# Fitting a helical minibinder to a Por secretion system sorting domain

Exposed hydrophobic side chains with charged neighbors pose a double problem: a binder has to cover the greasy surface without leaving polar groups stranded away from water. The site considered here mixes the two, with a leucine-bearing loop beside strands that carry valine, isoleucine, methionine and several lysines. It belongs to the Por secretion system C-terminal sorting domain-containing protein of *Kryptobacter tengchongensis*.

The target sequence, which may be one domain of that protein: MTPVVTSIKDQKSEIFPKDFEINVYPNPFNSTTNINVFLPIDSFLKIEIYNLLGQKIHNLVDEKLTQGSHKFLFSPGAIASGVYILKVEVTSKDEKNLKLMRKIVLIK

The starting design, a helical minibinder of 91 residues: PTLAEKIADAAIEAIEEGGGNMTLEDAGPAFTKAMLELAGDKFNEMSLRELRNFYQEIRNTVDERLEDPRLRRIAVAALDAMIAELDRQLQ

Here is the predicted structure of the unmutated complex.
């Protein structure tokens, strides 16, 4: 279960999570990692990659997506080994905007 | 309080929550997360020189306000590394 900064546990469900989920695997990664996202409802998804200085290095996802699971490949190419921040924003009409950030580690 | 102070205080809180598990590898991301959450698009408009000075302000605030000596050393080391990278880019 990935940590979600703004997520709260939904007590109405006997089997969870039925909420937004994100998993980045492998992490650390050598050249390519998978960003797996579960959307509990049709949502606008934005995923950006930042270096530790806060500079944006990649716009990975910026689109409306249907409910369900989505997989995105991140292959940054010619960037230095190090720690990067995955910034995720999810907007749906039935809930508040969700924002979260995840550490990802590139080891070439 | 200045934006840098707000960011420093937010990151200090996150670092203190990490407690004994906090590492240098974790501290850099804590500052970057706080900056991205609190500064929004404002810091995207900074020059590299301005960003370097901004991180210096955050570093000074952390050195002043983070009371636990172990966590302070970790946090300051992370910020010093980030400032050093900005200095390299400014050459």
């Amino acid at each position: 279960m990935t940590p979600v900064v703004t997520s709260i546990k939904d007590q109405k469900s006997e089997i969870f999570p039925k909420d937004f989920e994100i998993n980045v695997y492998p992490n650390p990664f050598n050249s390519t990692t998978n960003i797996n996202v579960f959307l509990p409802i049709d949502s606008f998804l934005k995923i950006e990659i930042y270096n530790l200085l806060g500079q944006k290095i990649h716009n990975l996802v910026d689109e409306k997506l249907t409910q369900g699971s989505h997989k995105f490949l991140f292959s940054p190419g010619a960037i230095a080994s190090g720690v990067y921040i995955l910034k995720v924003e999810v907007t749906s009409k039935d809930e508040k905007n969700l924002k979260l950030m995840r550490k990802i580690v590139l080891i070439k | 309080p200045t934006l840098a102070e707000k960011i420093a205080d937010a990151a200090i809180e996150a670092i203190e929550e990490g407690g004994g598990n906090m590492t240098l590898e974790d501290a850099g991301p804590a500052f970057t997360k706080a900056m991205l959450e609190l500064a929004g698009d404002k810091f995207n408009e900074m020059s590299l020189r301005e960003l370097r000075n901004f991180y210096q302000e955050i570093r000074n605030t952390v050195d002043e306000r983070l009371e636990d000596p172990r966590l302070r050393r970790i946090a300051v080391a992370a910020l010093d590394a980030m400032i050093a990278e900005l200095d390299r880019q400014l050459q």

All the structures and binding outcomes below are computed predictions, with no affinity measurements behind them. Each trial makes its replacements in the best design so far.

## Glu85→Met

What happens when binder Glu85, in helix 5, becomes methionine? The variant is expected to be a weaker binder than the starting design. A negative charge gives way to a flexible hydrophobic chain, but neither design can be placed reliably on the target, so contacts cannot explain the loss. Glu85 stays.

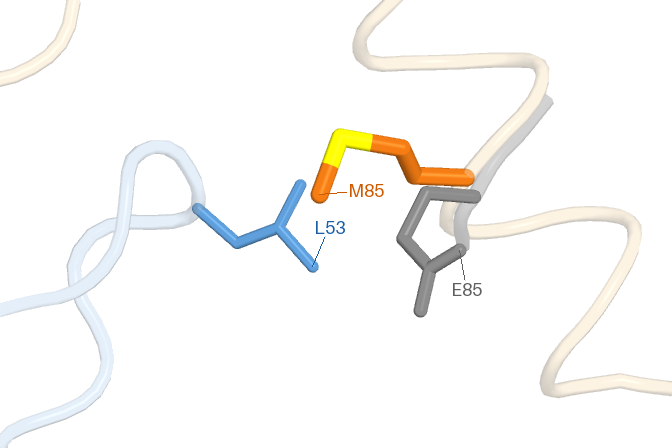
Glu85→Met near target Leu53, with the old side chain in gray, the new one in orange and target residues in blue. Each close-up shows one of several predicted models, with close polar atoms joined by dashes; the discussion ignores those that don't recur across predictions.

## Asp26→Trp and Leu48→His

How does the binder fare with tryptophan for Asp26 in helix 2 and histidine for Leu48 in helix 4? A weaker binder is expected. One replacement trades charge for aromatic bulk, and the other makes a hydrophobic position more polar. With the docking still uncertain, neither can be singled out, and both are dropped.

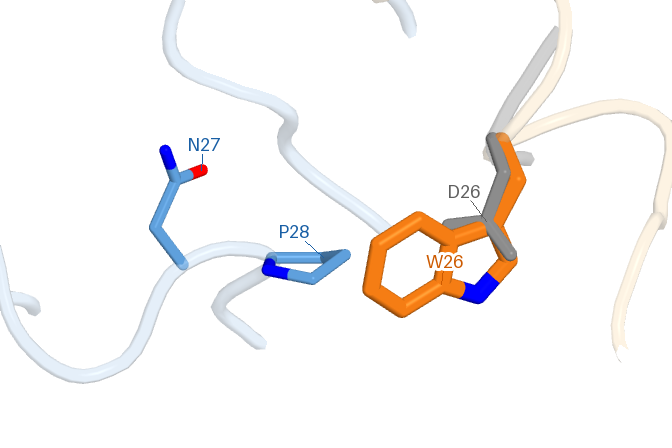
Asp26→Trp near target Asn27 and Pro28, with the old binder laid onto the new pose.

## Gln89→Arg

What does arginine do in place of Gln89, near the end of helix 5? This design is expected to be a stronger binder, and it becomes the best design so far. The model now settles into a credible pose, in which Arg89 lies against target Leu53 and hydrogen-bonds to target Gln55. Arginine plausibly suits this loop because its long carbon stem can cover a leucine while its tip reaches a polar partner.

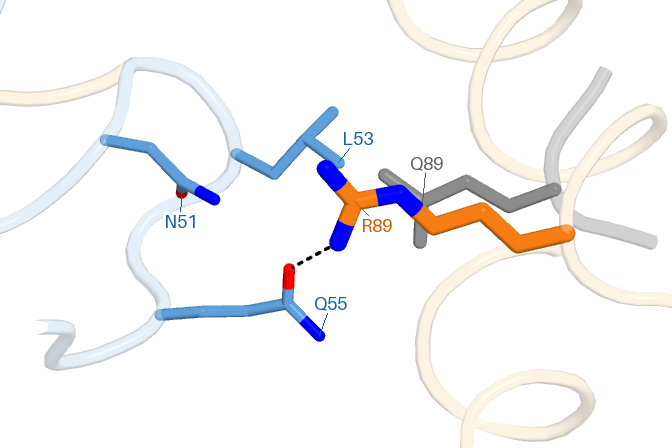
Gln89→Arg beside target Asn51, Leu53 and Gln55.

## Leu51→Phe and Arg89→Lys

What if binder Arg89 becomes lysine while Leu51, in helix 4, becomes phenylalanine? The pair is expected to make a much weaker binder and is discarded. Leu51 only grazes target Leu53 beforehand, whereas Arg89 engages both Leu53 and Gln55. Afterward there is no dependable pose. Lysine keeps the charge but lacks arginine's broad hydrogen-bonding tip, which may matter, although the larger ring at position 51 could also be responsible.

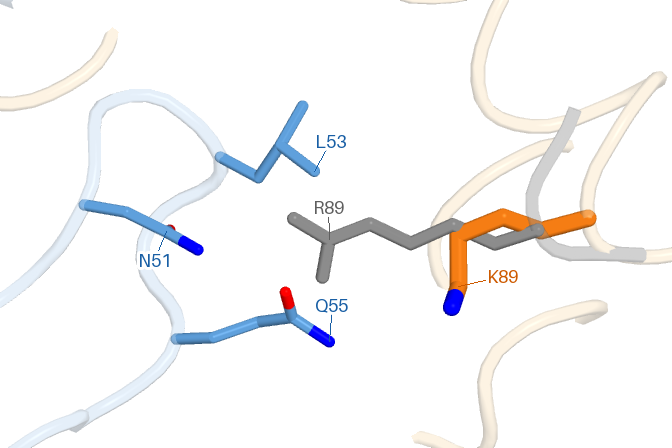
Arg89→Lys near target Asn51, Leu53 and Gln55, with the variant laid onto the earlier pose.

## Phe43→Glu and Arg89→Asn

How does asparagine at position 89 compare, alongside glutamate for Phe43 in helix 3? The expectation is a much weaker binder, so Phe43 and Arg89 remain. The docking becomes uncertain. Asparagine may be too short to span target Leu53 and Gln55, while glutamate puts a charge where phenylalanine brushes target Gly54. Their effects cannot be separated.

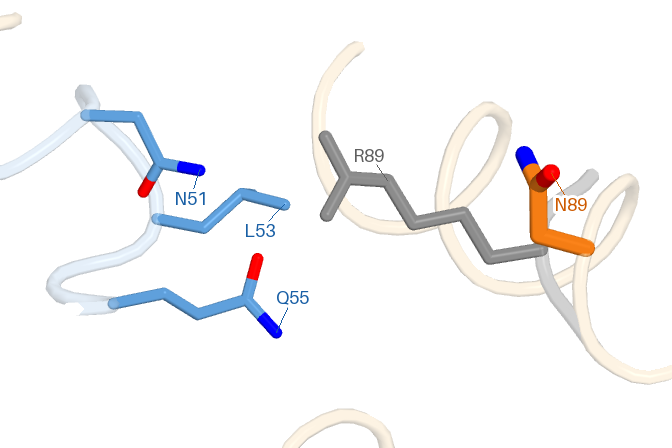
Arg89→Asn near target Asn51, Leu53 and Gln55, overlaid on the earlier pose.

## Tyr55→Ile

What follows from replacing binder Tyr55, in helix 4, with isoleucine? This replacement alone is expected to give a much weaker binder, and it is not kept. Tyr55 makes only glancing contact with target Leu52 and Leu53, yet without it the model finds no convincing placement. Such light contact does not explain so large a loss, though the ring's reach or its hydroxyl may contribute.

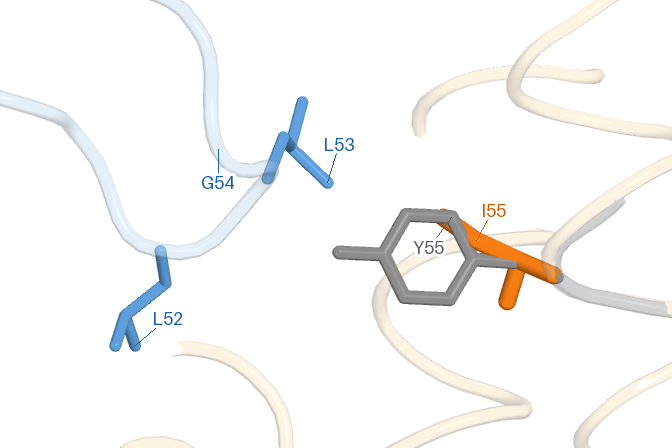
Tyr55→Ile by target Leu52, Leu53 and Gly54, overlaid on the earlier pose.

## Tyr55→Val and Met82→Trp

What about valine at binder position 55, with tryptophan for Met82 in helix 5? This variant is expected to be a far weaker binder and is set aside. Met82 rests against target Leu52 before the change, and no trustworthy pose remains after it. Valine could leave a gap beside the loop, or rigid tryptophan could crowd a space that methionine bends to fit.

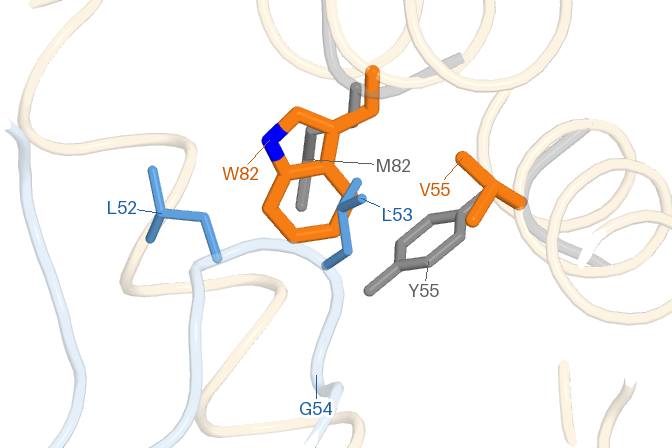
Met82→Trp and Tyr55→Val by target Leu52, Leu53 and Gly54, overlaid on the earlier pose.

## Thr32→Trp

How does the design respond when Thr32, in helix 2, becomes tryptophan? It is expected to be a much weaker binder, so threonine stays. Thr32 hydrogen-bonds to the backbone of target Leu52 and nestles against Leu52 and Ile85, whereas the variant cannot be docked with confidence. This meeting point of loop and strand appears to suit a small side chain offering both a hydroxyl and a methyl group.

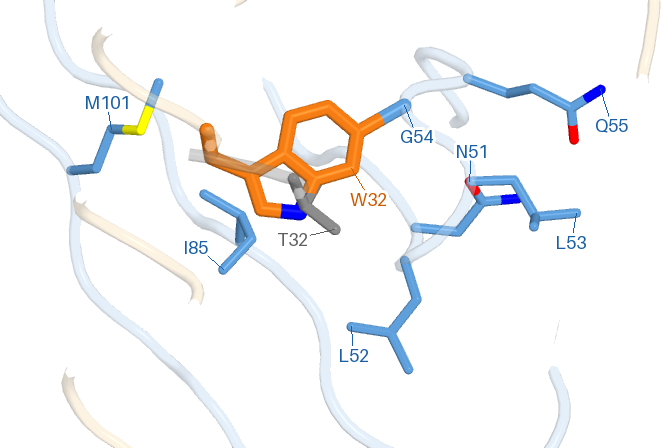
Thr32→Trp among target residues including Leu52, Gly54, Ile85 and Met101.

## Tyr55→Gln

What is the effect of glutamine at binder position 55? A weaker binder is expected, though the loss is smaller than with isoleucine. Tyrosine's light contacts with target Leu52 and Leu53 again give way to an uncertain pose. Glutamine's length and polar end may imitate tyrosine in part, but Tyr55 is retained.

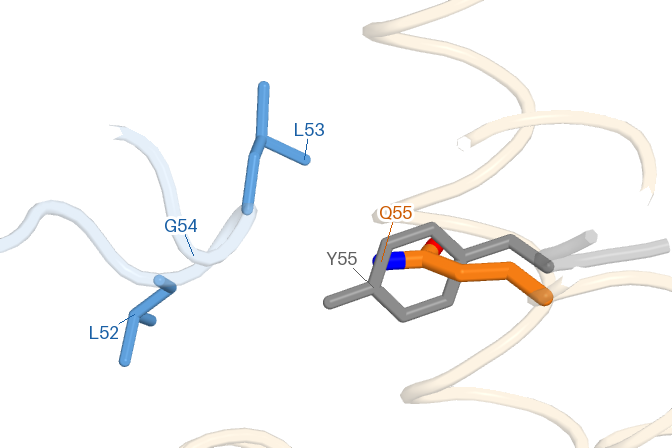
Tyr55→Gln beside target Leu52, Leu53 and Gly54.

## Leu36→Met and Tyr55→Phe

Where do methionine for Leu36, in helix 2, and phenylalanine for Tyr55 leave the design? It is expected to be a far weaker binder, and neither is carried forward. Leu36 sits against target Tyr50, Gly54 and Met101, while the variant has no reliable placement. Both replacements are chemically modest, which suggests that leucine's branched shape, tyrosine's hydroxyl or both are important.

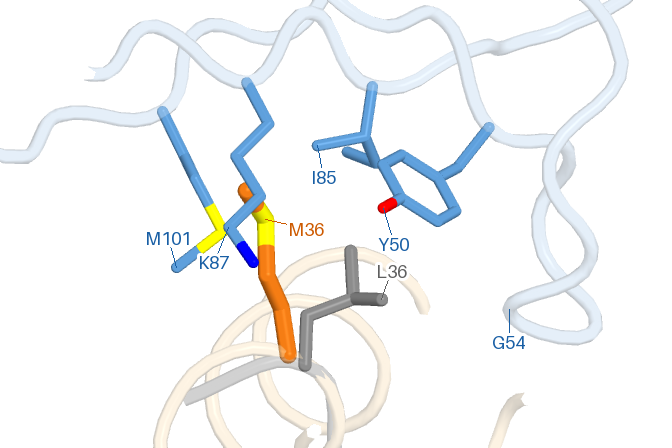
Leu36→Met near target Tyr50, Gly54, Ile85 and Met101, overlaid on the earlier pose.

## Pro29→Val and Lys33→Met

What comes of valine for Pro29 and methionine for Lys33, a turn apart in helix 2? The result is expected to be a much stronger binder, and both are carried forward.

Pro29 touches target Leu52, whereas Val29 meets Ile85 and Lys103 on the strands. Lys33 lies against target Met101, and Met33 keeps that contact while adding Ile85 and Arg102. Binder Glu25 also comes against target Val83, although Thr32 loses touch with Ile85. The likely benefit is fuller hydrophobic coverage of the strands, perhaps helped by removing a positive charge near a lysine-rich surface. Neither replacement can be credited alone.

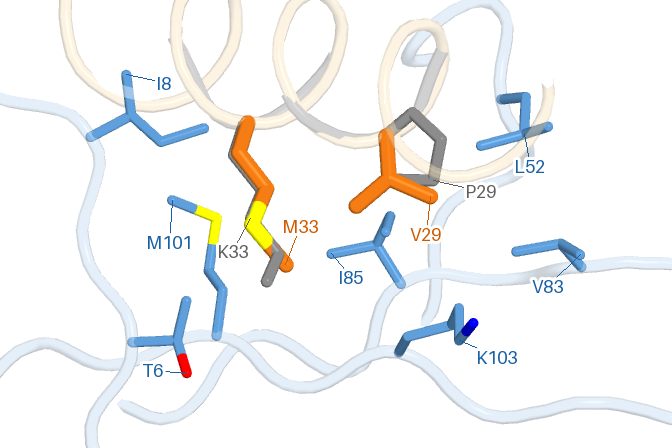
Pro29→Val and Lys33→Met near target Leu52, Ile85, Met101 and Lys103, with the old binder laid onto the new pose.

## Met82→Gln

How does glutamine serve in place of Met82, in helix 5? It is expected to make a stronger binder and joins the best design so far. Both side chains lie against target Leu53, so the visible differences are elsewhere. Binder Tyr55 gains a hydrogen bond to the backbone of target Leu52, and target Lys56 gains a salt bridge from Asp41 and contact with Asn44. Binder Met35 loses its packing against target Gly54. A polar residue of similar length may let the binder settle differently around the loop.

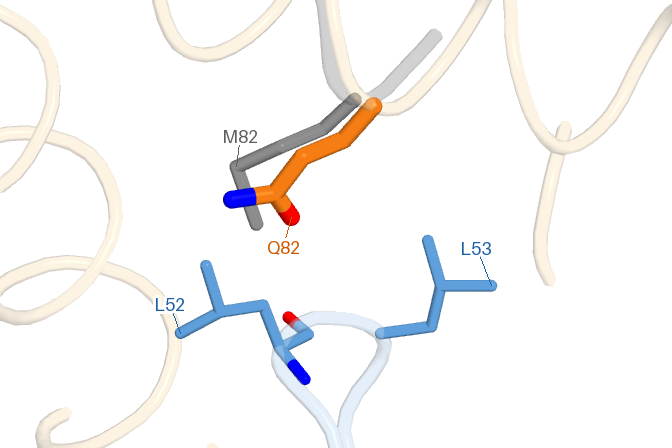
Met82→Gln beside target Leu52 and Leu53.

## Glu37→Tyr and Ile58→Leu

What changes with tyrosine for Glu37 in helix 2 and leucine for Ile58 in helix 4? A stronger binder is expected, and both are kept. Glu37 hardly reaches target Met101, but Tyr37 lies against Met101 and Lys99. Binder Arg89 regains close contact with target Leu53, while the salt bridge from Asp41 to target Lys56 disappears.

An aromatic ring can cover both methionine and the carbon stem of lysine, a plausible source of the gain. Position 58 has no lasting target contact in either form, but an effect within the binder cannot be excluded.

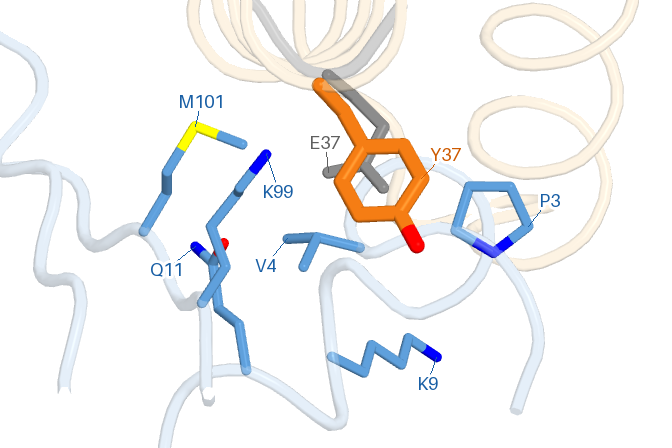
Glu37→Tyr among target residues including Val4, Lys99 and Met101.

## Ala11→Met and Phe43→Tyr

What do methionine for Ala11, in helix 1, and tyrosine for Phe43, in helix 3, bring? They are expected to yield a much weaker binder and are dropped. Position 11 stays off the interface. Where Phe43 skims target Gly54, Tyr43 presses against Leu53 and Gly54 and hydrogen-bonds to their backbone. Binder Gln82 and Glu85 gain loop contacts too.

However, binder Asp26 loses its salt bridge to target Lys103, Val29 leaves Ile85, and Asn44 loses its hydrogen bond to the Lys56 backbone. Extra contact at the loop's leucines seems to come at the expense of the wider fit.

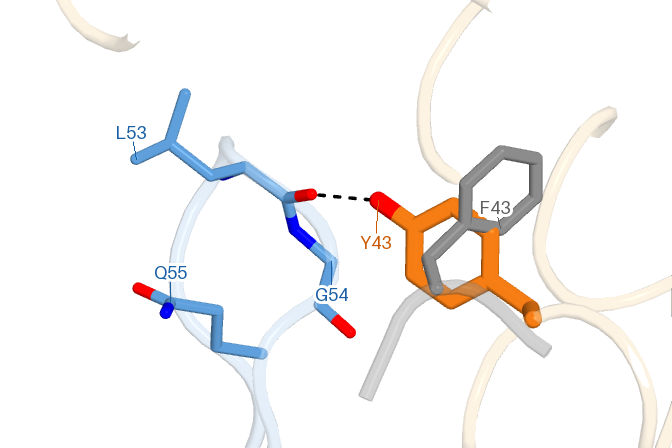
Phe43→Tyr beside target Leu53, Gly54 and Gln55.

## Gly18→Ala

What happens when Gly18, in helix 1, becomes alanine? The variant is expected to be about as strong a binder as the best design so far, which keeps its glycine. Gly18 has no persistent target contact, and the added methyl group merely brushes target Val4, probably burying too little surface to matter.

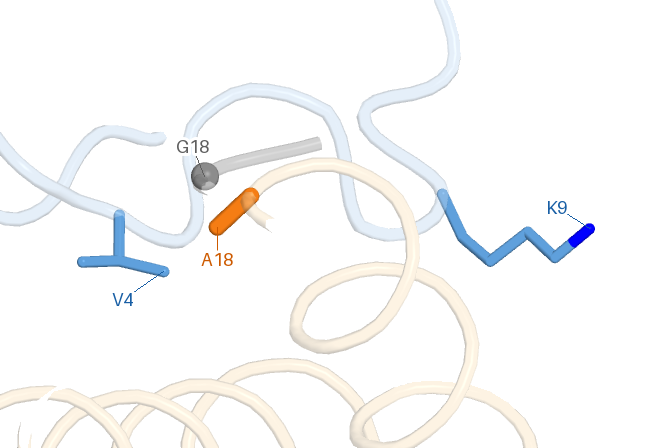
Gly18→Ala near target Val4 and Lys9.

## Met35→Ile and Leu36→Phe

How do isoleucine for Met35 and phenylalanine for Leu36 work out in helix 2? A much weaker binder is expected, so neither is adopted. Position 35 loses its faint contact with target Leu53. Phe36 still meets target Tyr50, Gly54 and Met101, but gives up leucine's contact with Ile85.

The pose shifts, bringing binder Met22, Tyr37 and Phe43 against target Val4, Lys9 and Gly54, respectively. Meanwhile Glu25 loses its salt bridge to target Lys103, Tyr37 leaves Lys99, and Asn44 loses its bond to the Lys56 backbone. The larger ring may push the helix out of place, though Ile35 could contribute.

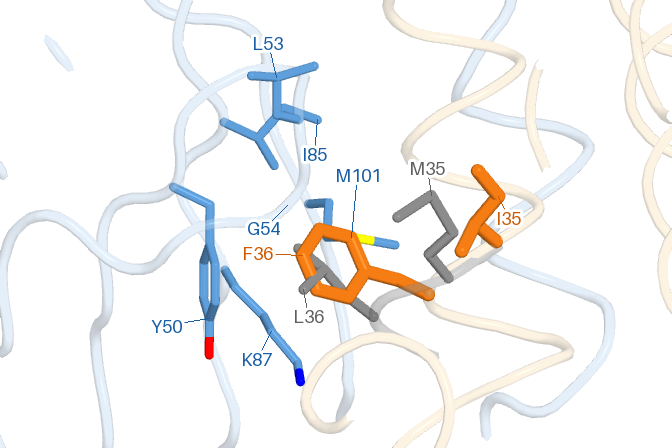
Leu36→Phe and Met35→Ile near target Tyr50, Leu53, Gly54, Ile85 and Met101.

## Leu36→Met and Gln82→Trp

What results from methionine at binder position 36 together with tryptophan at 82? This combination is expected to be a far weaker binder and is discarded. Beforehand, Leu36 fits among target Tyr50, Gly54, Ile85 and Met101, and Gln82 covers Leu52 and Leu53. Afterward the docking is unresolved. Met36 and Trp82 each appear in an earlier unfavorable pair, but neither is tested alone.

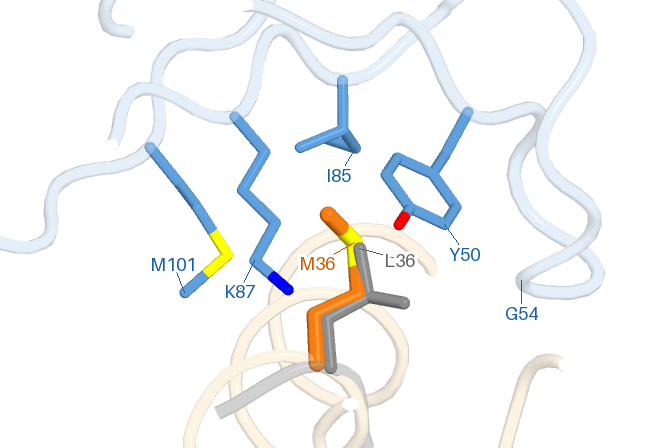
Leu36→Met among target Tyr50, Gly54, Ile85, Lys87 and Met101.

## Asn44→Tyr and Gln82→Ile

How does the binder do with tyrosine for Asn44, in helix 3, and isoleucine for Gln82? It is expected to be a much weaker binder, so Asn44 and Gln82 remain. Tyr44 keeps contact with target Lys56 and reaches Tyr50, but forfeits asparagine's hydrogen bond to the Lys56 backbone. Ile82 only skims the leucines that glutamine covers.

Binder Glu85 gains contact with target Leu53, yet Val29 leaves Ile85 and Tyr55 loses its bond to the Leu52 backbone. The new packing apparently cannot repay the lost hydrogen bonds and close fit.

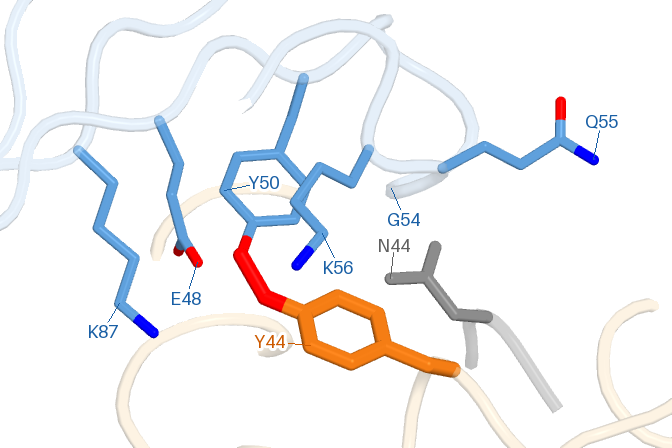
Asn44→Tyr among target residues including Glu48, Tyr50 and Lys56.

## What the predictions favor

The best design overall carries Pro29→Val, Lys33→Met, Glu37→Tyr, Ile58→Leu, Met82→Gln and Gln89→Arg. It is expected to be a much stronger binder than the start, and its interface is predicted with confidence.

Its sequence: PTLAEKIADAAIEAIEEGGGNMTLEDAGVAFTMAMLYLAGDKFNEMSLRELRNFYQELRNTVDERLEDPRLRRIAVAALDAQIAELDRRLQ

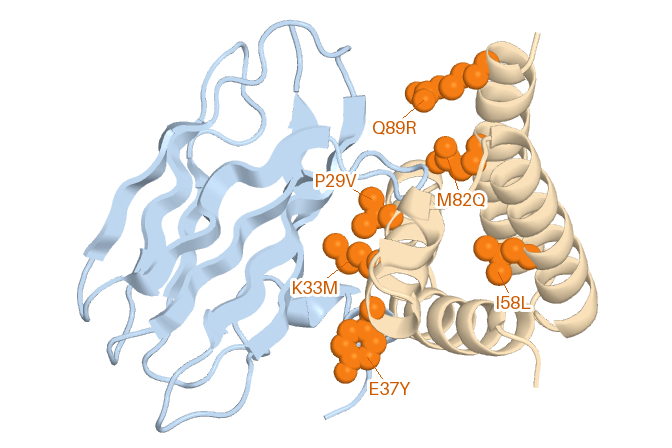
The whole final complex, with the target in pale blue, the binder in pale orange and side chains that differ from the start as orange spheres.

Over the target's strands, the predictions favor a hydrophobic stripe along one helix. Binder Val29, Met33 and Leu36 cover the patch around target Ile85 and Met101, and aromatic Tyr37 extends the stripe to Lys99. At its other end, acidic Glu25 and Asp26 pair with target Lys103.

Around the target's loop, they favor side chains that combine packing with hydrogen bonding. Small Thr32, long Tyr55 and the amide of Asn44 bond to the loop's backbone, while Arg89 covers target Leu53 and bonds to Gln55. Binder Gln82 and Leu86 lie against the loop's leucine surface, and Leu51 against Gln55. One possible strain remains, since binder Asp41 sits near the like-charged target Glu48.

The predictions argue against tryptophan at binder position 32 and against giving up Tyr55. Less directly, because these replacements come in pairs, they disfavor shortening Arg89, reshaping Leu36, replacing Phe43 or Asn44, and putting a bulky or branched residue at 82. They favor added contact where the binder keeps its hold on both the strands and the loop's backbone.